Editing a minibinder against a bacterial DUF362 domain-containing protein

The target is a DUF362 domain-containing protein from bacteria.

Target sequence: MQTIPIALAEPDMILGRDVKRTDNPQGPPICGKGAVLTETLIERLRTLGIKSITVEGHPVAIDGEKTLDDLLVDLDHRFSKVDTLPLMAKLKEMHRAIIVRSMQGGS

Starting binder sequence: SNYDFYLFEKGNILRVTLMGKKKSTVKKVADKIAELVRKYNSFDVEKQSKPFKVENADGTISPVVKLTLRIIN

Here is the predicted structure of the unmutated complex.
Amino acid sequence: MQTIPIALAEPDMILGRDVKRTDNPQGPPICGKGAVLTETLIERLRTLGIKSITVEGHPVAIDGEKTLDDLLVDLDHRFSKVDTLPLMAKLKEMHRAIIVRSMQGGS
Amino acid sequence: SNYDFYLFEKGNILRVTLMGKKKSTVKKVADKIAELVRKYNSFDVEKQSKPFKVENADGTISPVVKLTLRIIN
Repeated sequence: MQTIPIALAEPDMILGRDVKRTDNPQGPPICGKGAVLTETLIERLRTLGIKSITVEGHPVAIDGEKTLDDLLVDLDHRFSKVDTLPLMAKLKEMHRAIIVRSMQGGS
Repeated sequence: SNYDFYLFEKGNILRVTLMGKKKSTVKKVADKIAELVRKYNSFDVEKQSKPFKVENADGTISPVVKLTLRIIN
């Protein structure tokens, strides 16, 4: 999960946490965990003064045939020539976390 | 440290969003990532945005660059 400024929200992102009103945090949420963002919902959140949201990573395993191990092997291979560089190692590890979360959510 | 990464993956696209304190730093880091990705053929660089400003939750303004990377086969 990643907490991002609302300005970085894009359609098809999935909420990882409920979004509550800042002026009534005890009331019902504006939208719930698991909601799929649309342009309309994003604009509504902006208009209501929401400054940040928590979103899930959304890898799409369209083929559906790869296991978690297969995906992690692919990731290691893709980065193999650059993963000793701190910048690329950080990118690799962030991408690894998204893959793991996606496969766990798909079980 | 001087910048953060946000990753979003959709299909075969990995969106890398860099946010930092200085525009020049964010651009330099984005350029370096694109250079390394191309040199080692780890991803295709489909798009790299110009730096743009984003308001954080605390009201501060941060420069941002987005990279769109395509997963190779």

All structures and outcomes here are computed predictions, plausible but untested by experiment.

Problem 1. Is changing binder Ala57 to Ser predicted to reduce binding to the target?

Solution. Yes, it reduces it. Ala57 sits in a loop against target Lys51, and with serine the binder has no reliable placement. The hydroxyl may be costly to bury against lysine's carbon chain. The starting design remains the running best.

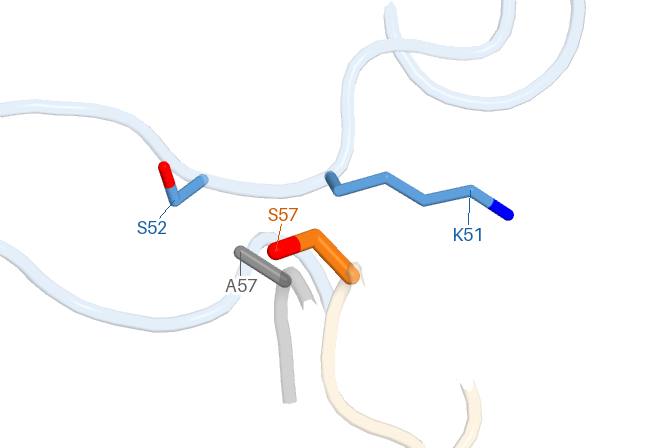
Ala57 to Ser, overlaid on the earlier pose, with the old side chain gray, the new one orange, and target Lys51 and Ser52 blue. Dashes in these pictures mark polar contacts in a single prediction; the text follows the consensus of the predictions, so the two can differ.

Problem 2. Relative to the running best, would binder Lys32 to Val be expected to raise or lower binding?

Solution. Lower it, most likely. Lys32, in the first helix, rests against target Leu87, whereas the valine variant yields no convincing complex. Valine may be too short to replace that contact, and its branching suits helices poorly. Lys32 stays.

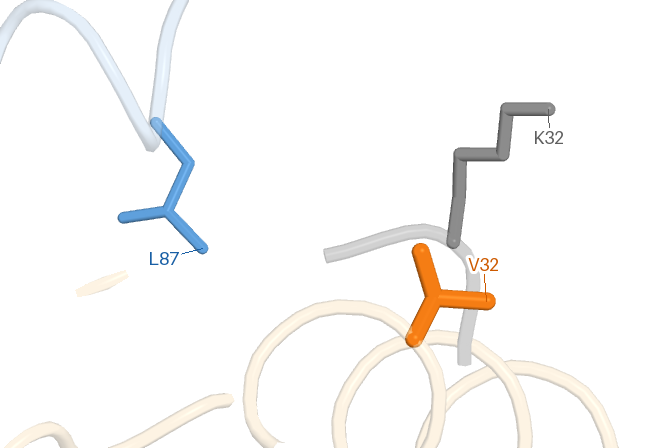
Lys32 to Val, beside target Leu87.

Problem 3. Does binder Ser42 to Trp help or hurt predicted binding?

Solution. It hurts. The loop serine only grazes target Arg78, and with tryptophan the binder's position becomes uncertain. The large, rigid ring may not fit here, and the edit is dropped.

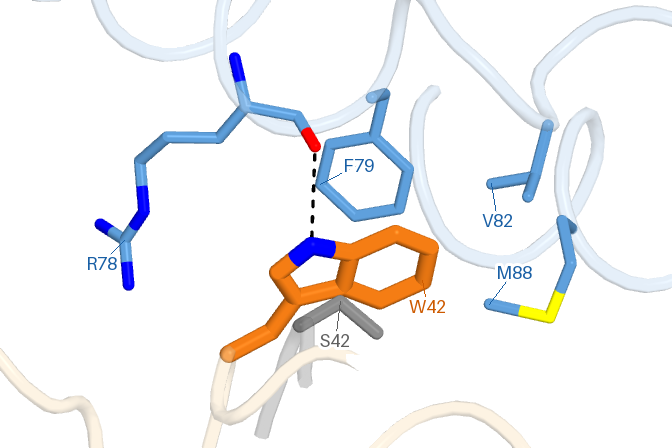
Ser42 to Trp, with target Arg78, Phe79, Val82 and Met88.

Problem 4. Does binder Phe5 to Asp weaken modelled binding?

Solution. Yes, it does. Phe5, on the first strand, lies against target Leu87, Lys90, Leu91 and Met94, a largely hydrophobic helical patch. Aspartate leaves no dependable docking, probably because a short, charged side chain covers this surface poorly and resists leaving water. The edit is discarded.

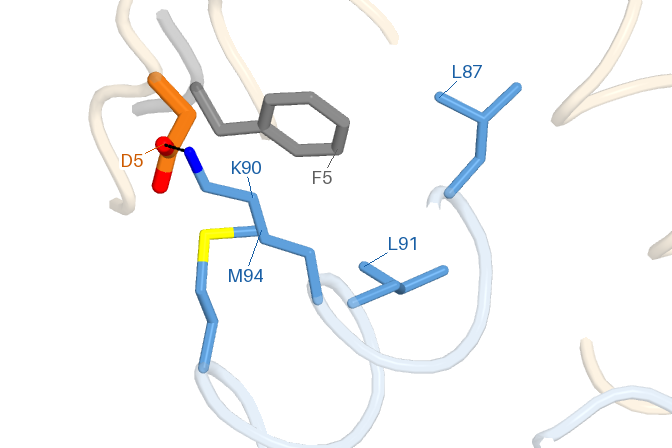
Phe5 to Asp, with target Leu87, Lys90, Leu91 and Met94.

Problem 5. Is the binder with Phe5 to Met predicted to be worse at binding than the running best?

Solution. No, it is better. Of phenylalanine's partners, methionine keeps only target Met94. Elsewhere, binder Tyr6 gains target Pro5, binder Phe8 gains target Ile4, and binder Glu55 forms a backbone hydrogen bond with target Arg46. Binder Lys10 loses its salt bridge to target Asp12, and binder Val54 leaves target Leu8. A flexible hydrophobic side chain may let the strand settle more favorably. Met5 is carried forward.

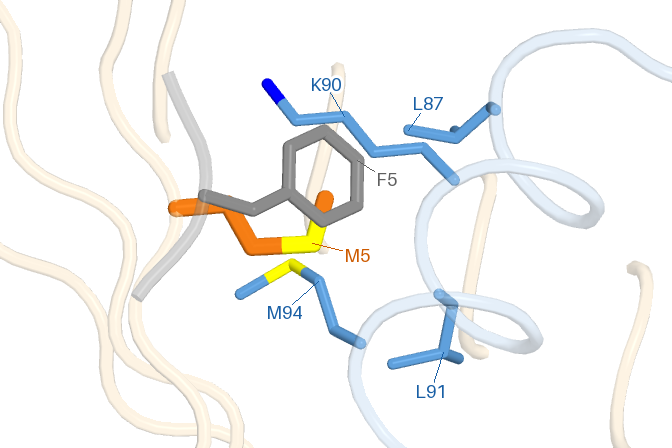
Phe5 to Met, with target Leu87, Lys90, Leu91 and Met94.

Problem 6. State how binder Met5 to Glu alters the predicted interaction with the target.

Solution. The interaction is greatly diminished. Methionine touches target Met94, while the glutamate variant cannot be placed with confidence. Glutamate is close to methionine in length, so this round and the aspartate round together suggest that negative charge is the trouble. Met5 stays.

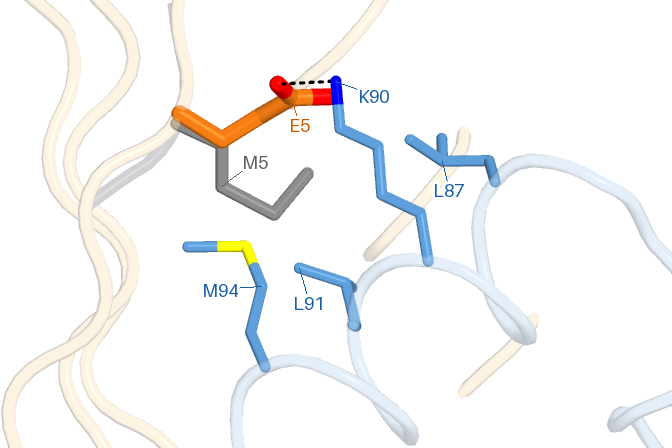
Met5 to Glu, with target Leu87, Lys90, Leu91 and Met94.

Problem 7. Is binder Glu9 to Gln predicted to reduce binding?

Solution. No, it increases it greatly. This first-strand position keeps its hydrogen bond to target His95 and its contact with target Val60, but leaves target Ile98. Binder Lys10 regains its salt bridge to target Asp12 and meets target His58, although the recent gains at binder Tyr6 and Glu55 lapse. A neutral amide is probably easier to bury among hydrophobic neighbors than a carboxylate, and can still hydrogen-bond. Gln9 joins the running best.

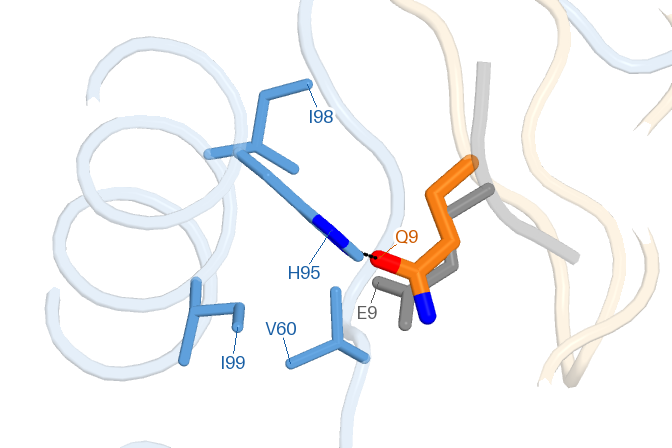
Glu9 to Gln, with target Val60, His95, Ile98 and Ile99.

Problem 8. Relative to the running best, would binder Ser42 to Ile be expected to raise or lower binding?

Solution. Raise it, most likely. Serine touches only target Arg78. Isoleucine keeps that contact, adds a backbone hydrogen bond to it, and reaches target Phe79 and Val82. Contacts elsewhere shift both ways: binder Gln9 gains target Ile98, for example, while binder Val16 loses target Leu91. Given the earlier tryptophan result, this site seems to suit a hydrophobic side chain of moderate size. Ile42 is kept.

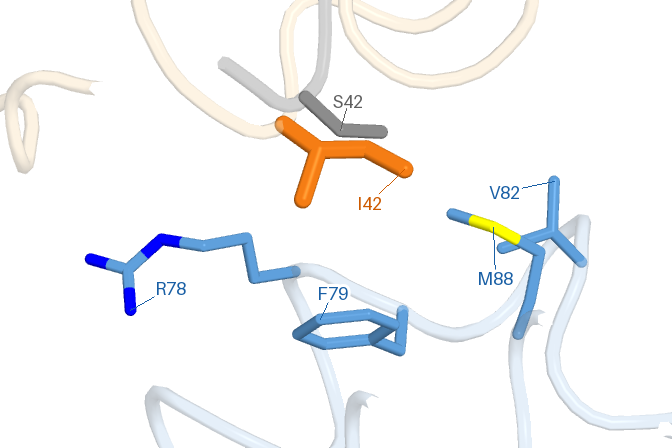
Ser42 to Ile, with target Arg78, Phe79, Val82 and Met88.

Problem 9. Does binder Ile71 to His help or hurt predicted binding?

Solution. Neither. The loop isoleucine leans on target His95, which the new histidine only brushes. Among other shifts, binder Gln9 loses its hydrogen bond to target His95 and binder Tyr3 meets target Leu87. Gains and losses may cancel. Ile71 stays.

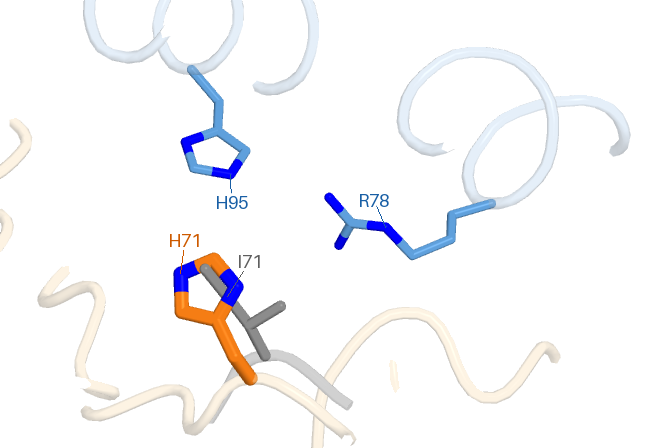
Ile71 to His, with target Arg78 and His95.

Problem 10. Does binder Ile72 to Glu weaken modelled binding?

Solution. No, binding looks unaffected. Either residue at this loop position makes a backbone hydrogen bond with target Arg78. Glutamate forms no salt bridge with the arginine, so a nearby opposite charge need not bring a gain. The running best is unchanged.

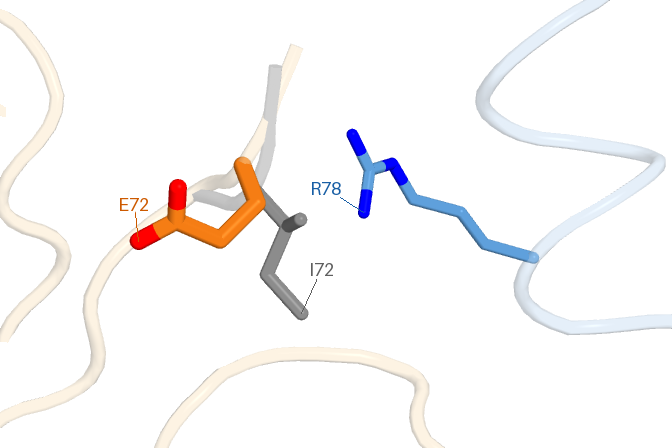
Ile72 to Glu, beside target Arg78.

Problem 11. Is the binder with Arg15 to Tyr predicted to be worse at binding than the running best?

Solution. Yes, it is worse. Arg15, on the second strand, forms a salt bridge with target Glu10, whereas tyrosine finds no lasting partner. Losing the charge pair is the likely cause, although packing also shifts around binder Tyr6 and Phe8. Arg15 stays.

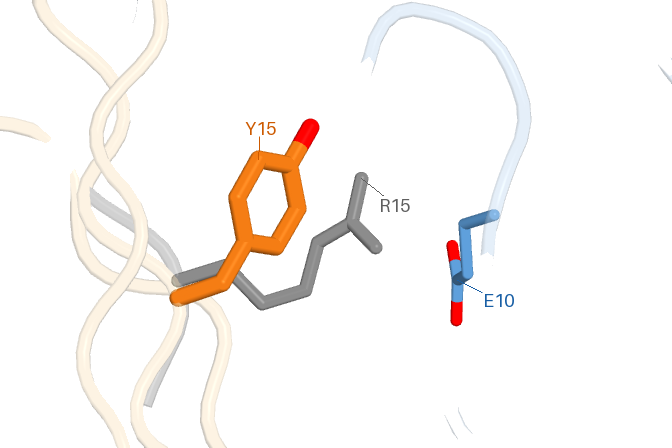
Arg15 to Tyr, beside target Glu10.

Problem 12. State how binder Tyr40 to Phe alters the predicted interaction.

Solution. It leaves the interaction essentially unaltered. From the first helix, either ring lies against target Lys81 and Val82, suggesting that the hydroxyl adds little. The running best keeps Tyr40.

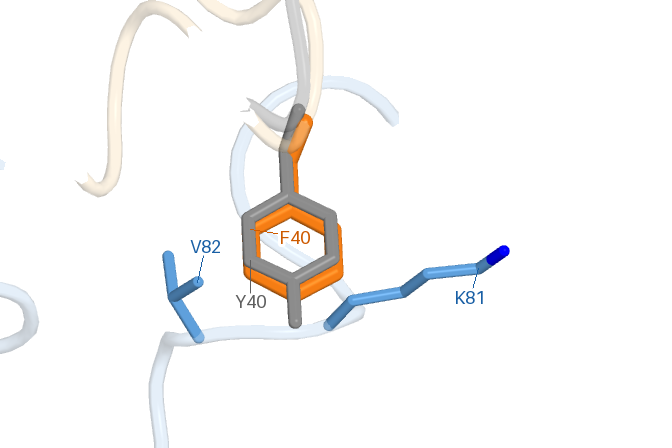
Tyr40 to Phe, with target Lys81 and Val82.

Problem 13. Is binder Tyr6 to Leu predicted to reduce binding?

Solution. Yes, it reduces it. On the first strand, Tyr6 spans target Ile4, Pro5 and Leu8, while leucine reaches target Gln2 and Ile4. Binder Phe8 also loses target Ile4, and binder Val64 loses target Leu8. Despite some new contacts elsewhere, leucine seems unable to replace the broad ring on this hydrophobic surface. Tyr6 stays.

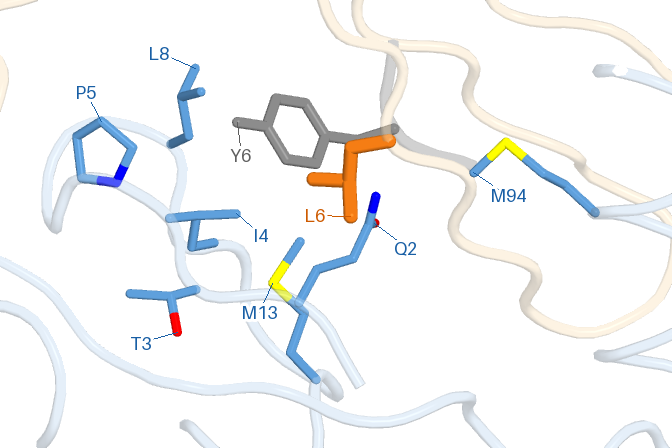
Tyr6 to Leu, with target residues including Gln2, Ile4, Pro5 and Leu8.

Problem 14. Relative to the running best, would binder Ile72 to Phe be expected to raise or lower binding?

Solution. Neither; it would likely leave binding unchanged. The backbone hydrogen bond with target Arg78 persists, though binder Ile42 slips away from target Val82. As with glutamate, the side chain seems to matter little here. Ile72 is retained.

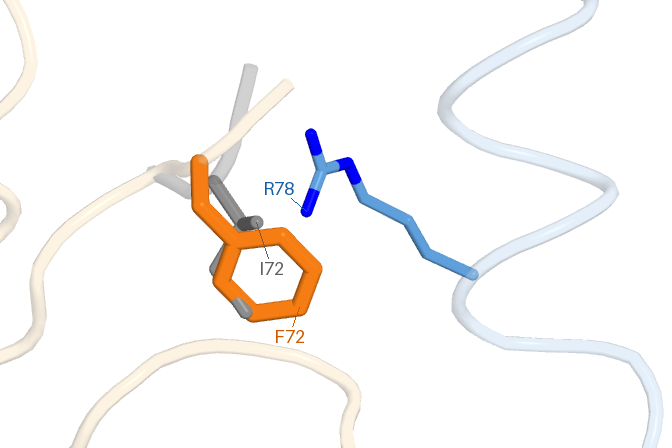
Ile72 to Phe, beside target Arg78.

Problem 15. Does binder Leu36 to Val help or hurt predicted binding?

Solution. Neither. Leu36, in the first helix, touches target Met88, and valine touches target Val82 and Leu85 as well. The contacts do not explain why this brings no benefit. Leu36 stays.

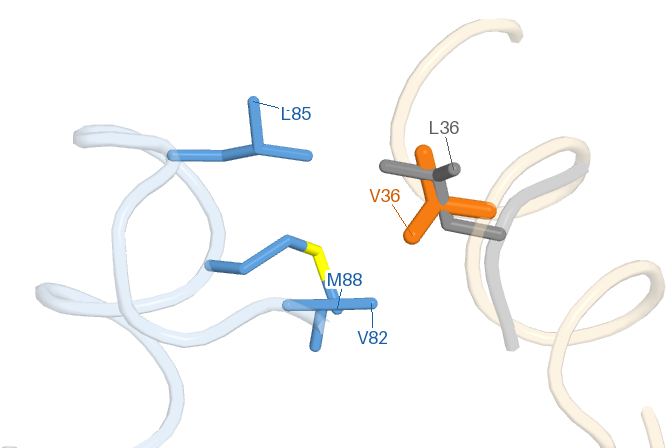
Leu36 to Val, with target Val82, Leu85 and Met88.

Problem 16. Does binder Leu36 to Tyr weaken modelled binding?

Solution. No, binding looks unaffected. Like valine, tyrosine adds target Val82 and Leu85 to the contact with target Met88. The patch appears to accept quite different sizes without rewarding either. The edit is not carried forward.

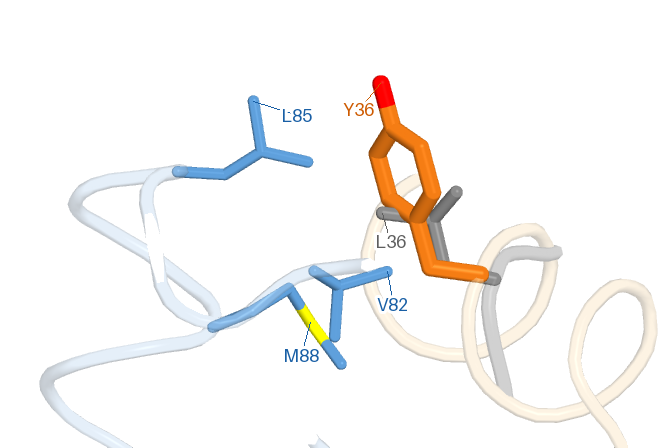
Leu36 to Tyr, with target Val82, Leu85 and Met88.

Problem 17. Is the binder with Ile71 to Ser predicted to be worse at binding than the running best?

Solution. No, it is about equivalent. Serine gives up the contact with target His95 and finds no stable replacement. Some packing is lost elsewhere, but binder Phe8 reaches target Gly57 and His58, and the backbones of binder Gln9 and target His58 form a hydrogen bond, which may compensate. Ile71 stays.

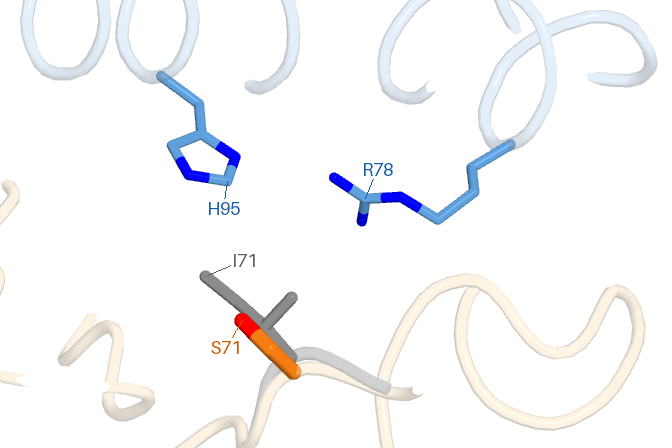
Ile71 to Ser, with target Arg78 and His95.

The best design overall comes from round 8 and carries Phe5 to Met, Glu9 to Gln and Ser42 to Ile. Its interface is modelled with confidence, and it is predicted to bind far better than the starting design.

Final binder sequence: SNYDMYLFQKGNILRVTLMGKKKSTVKKVADKIAELVRKYNIFDVEKQSKPFKVENADGTISPVVKLTLRIIN

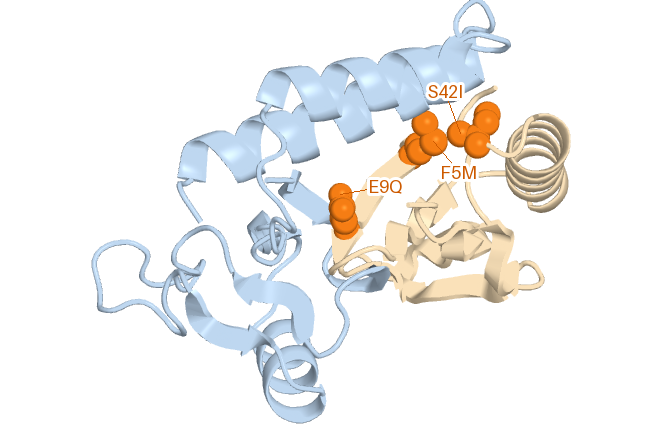
The final complex, with the target pale blue, the binder pale orange, and side chains that differ from the start as orange spheres.

The predictions favor a binder whose first strand covers the target's hydrophobic surfaces. Binder position 5 does best with flexible, nonpolar methionine, which in the final complex meets target Lys90, Leu91 and Met94. Position 6 prefers tyrosine's ring to leucine over target Ile4, Pro5 and Leu8, and position 9 prefers a neutral amide beside target Val60, His95 and Ile98. Binder Leu7 also lies against the target's helical surface, though no edit tests it.

Beyond that strand, the predictions favor a positive charge at binder position 15, opposite target Glu10, and a medium-sized hydrophobic residue at binder position 42, against target Arg78, Phe79 and Val82. Binder positions 36, 40, 71 and 72 tolerate the edits tried without benefiting from them. The changes to avoid in the binder are an acidic residue at 5 or 9, tryptophan at 42, loss of the Tyr6 ring or the Arg15 charge, valine at 32 and serine at 57.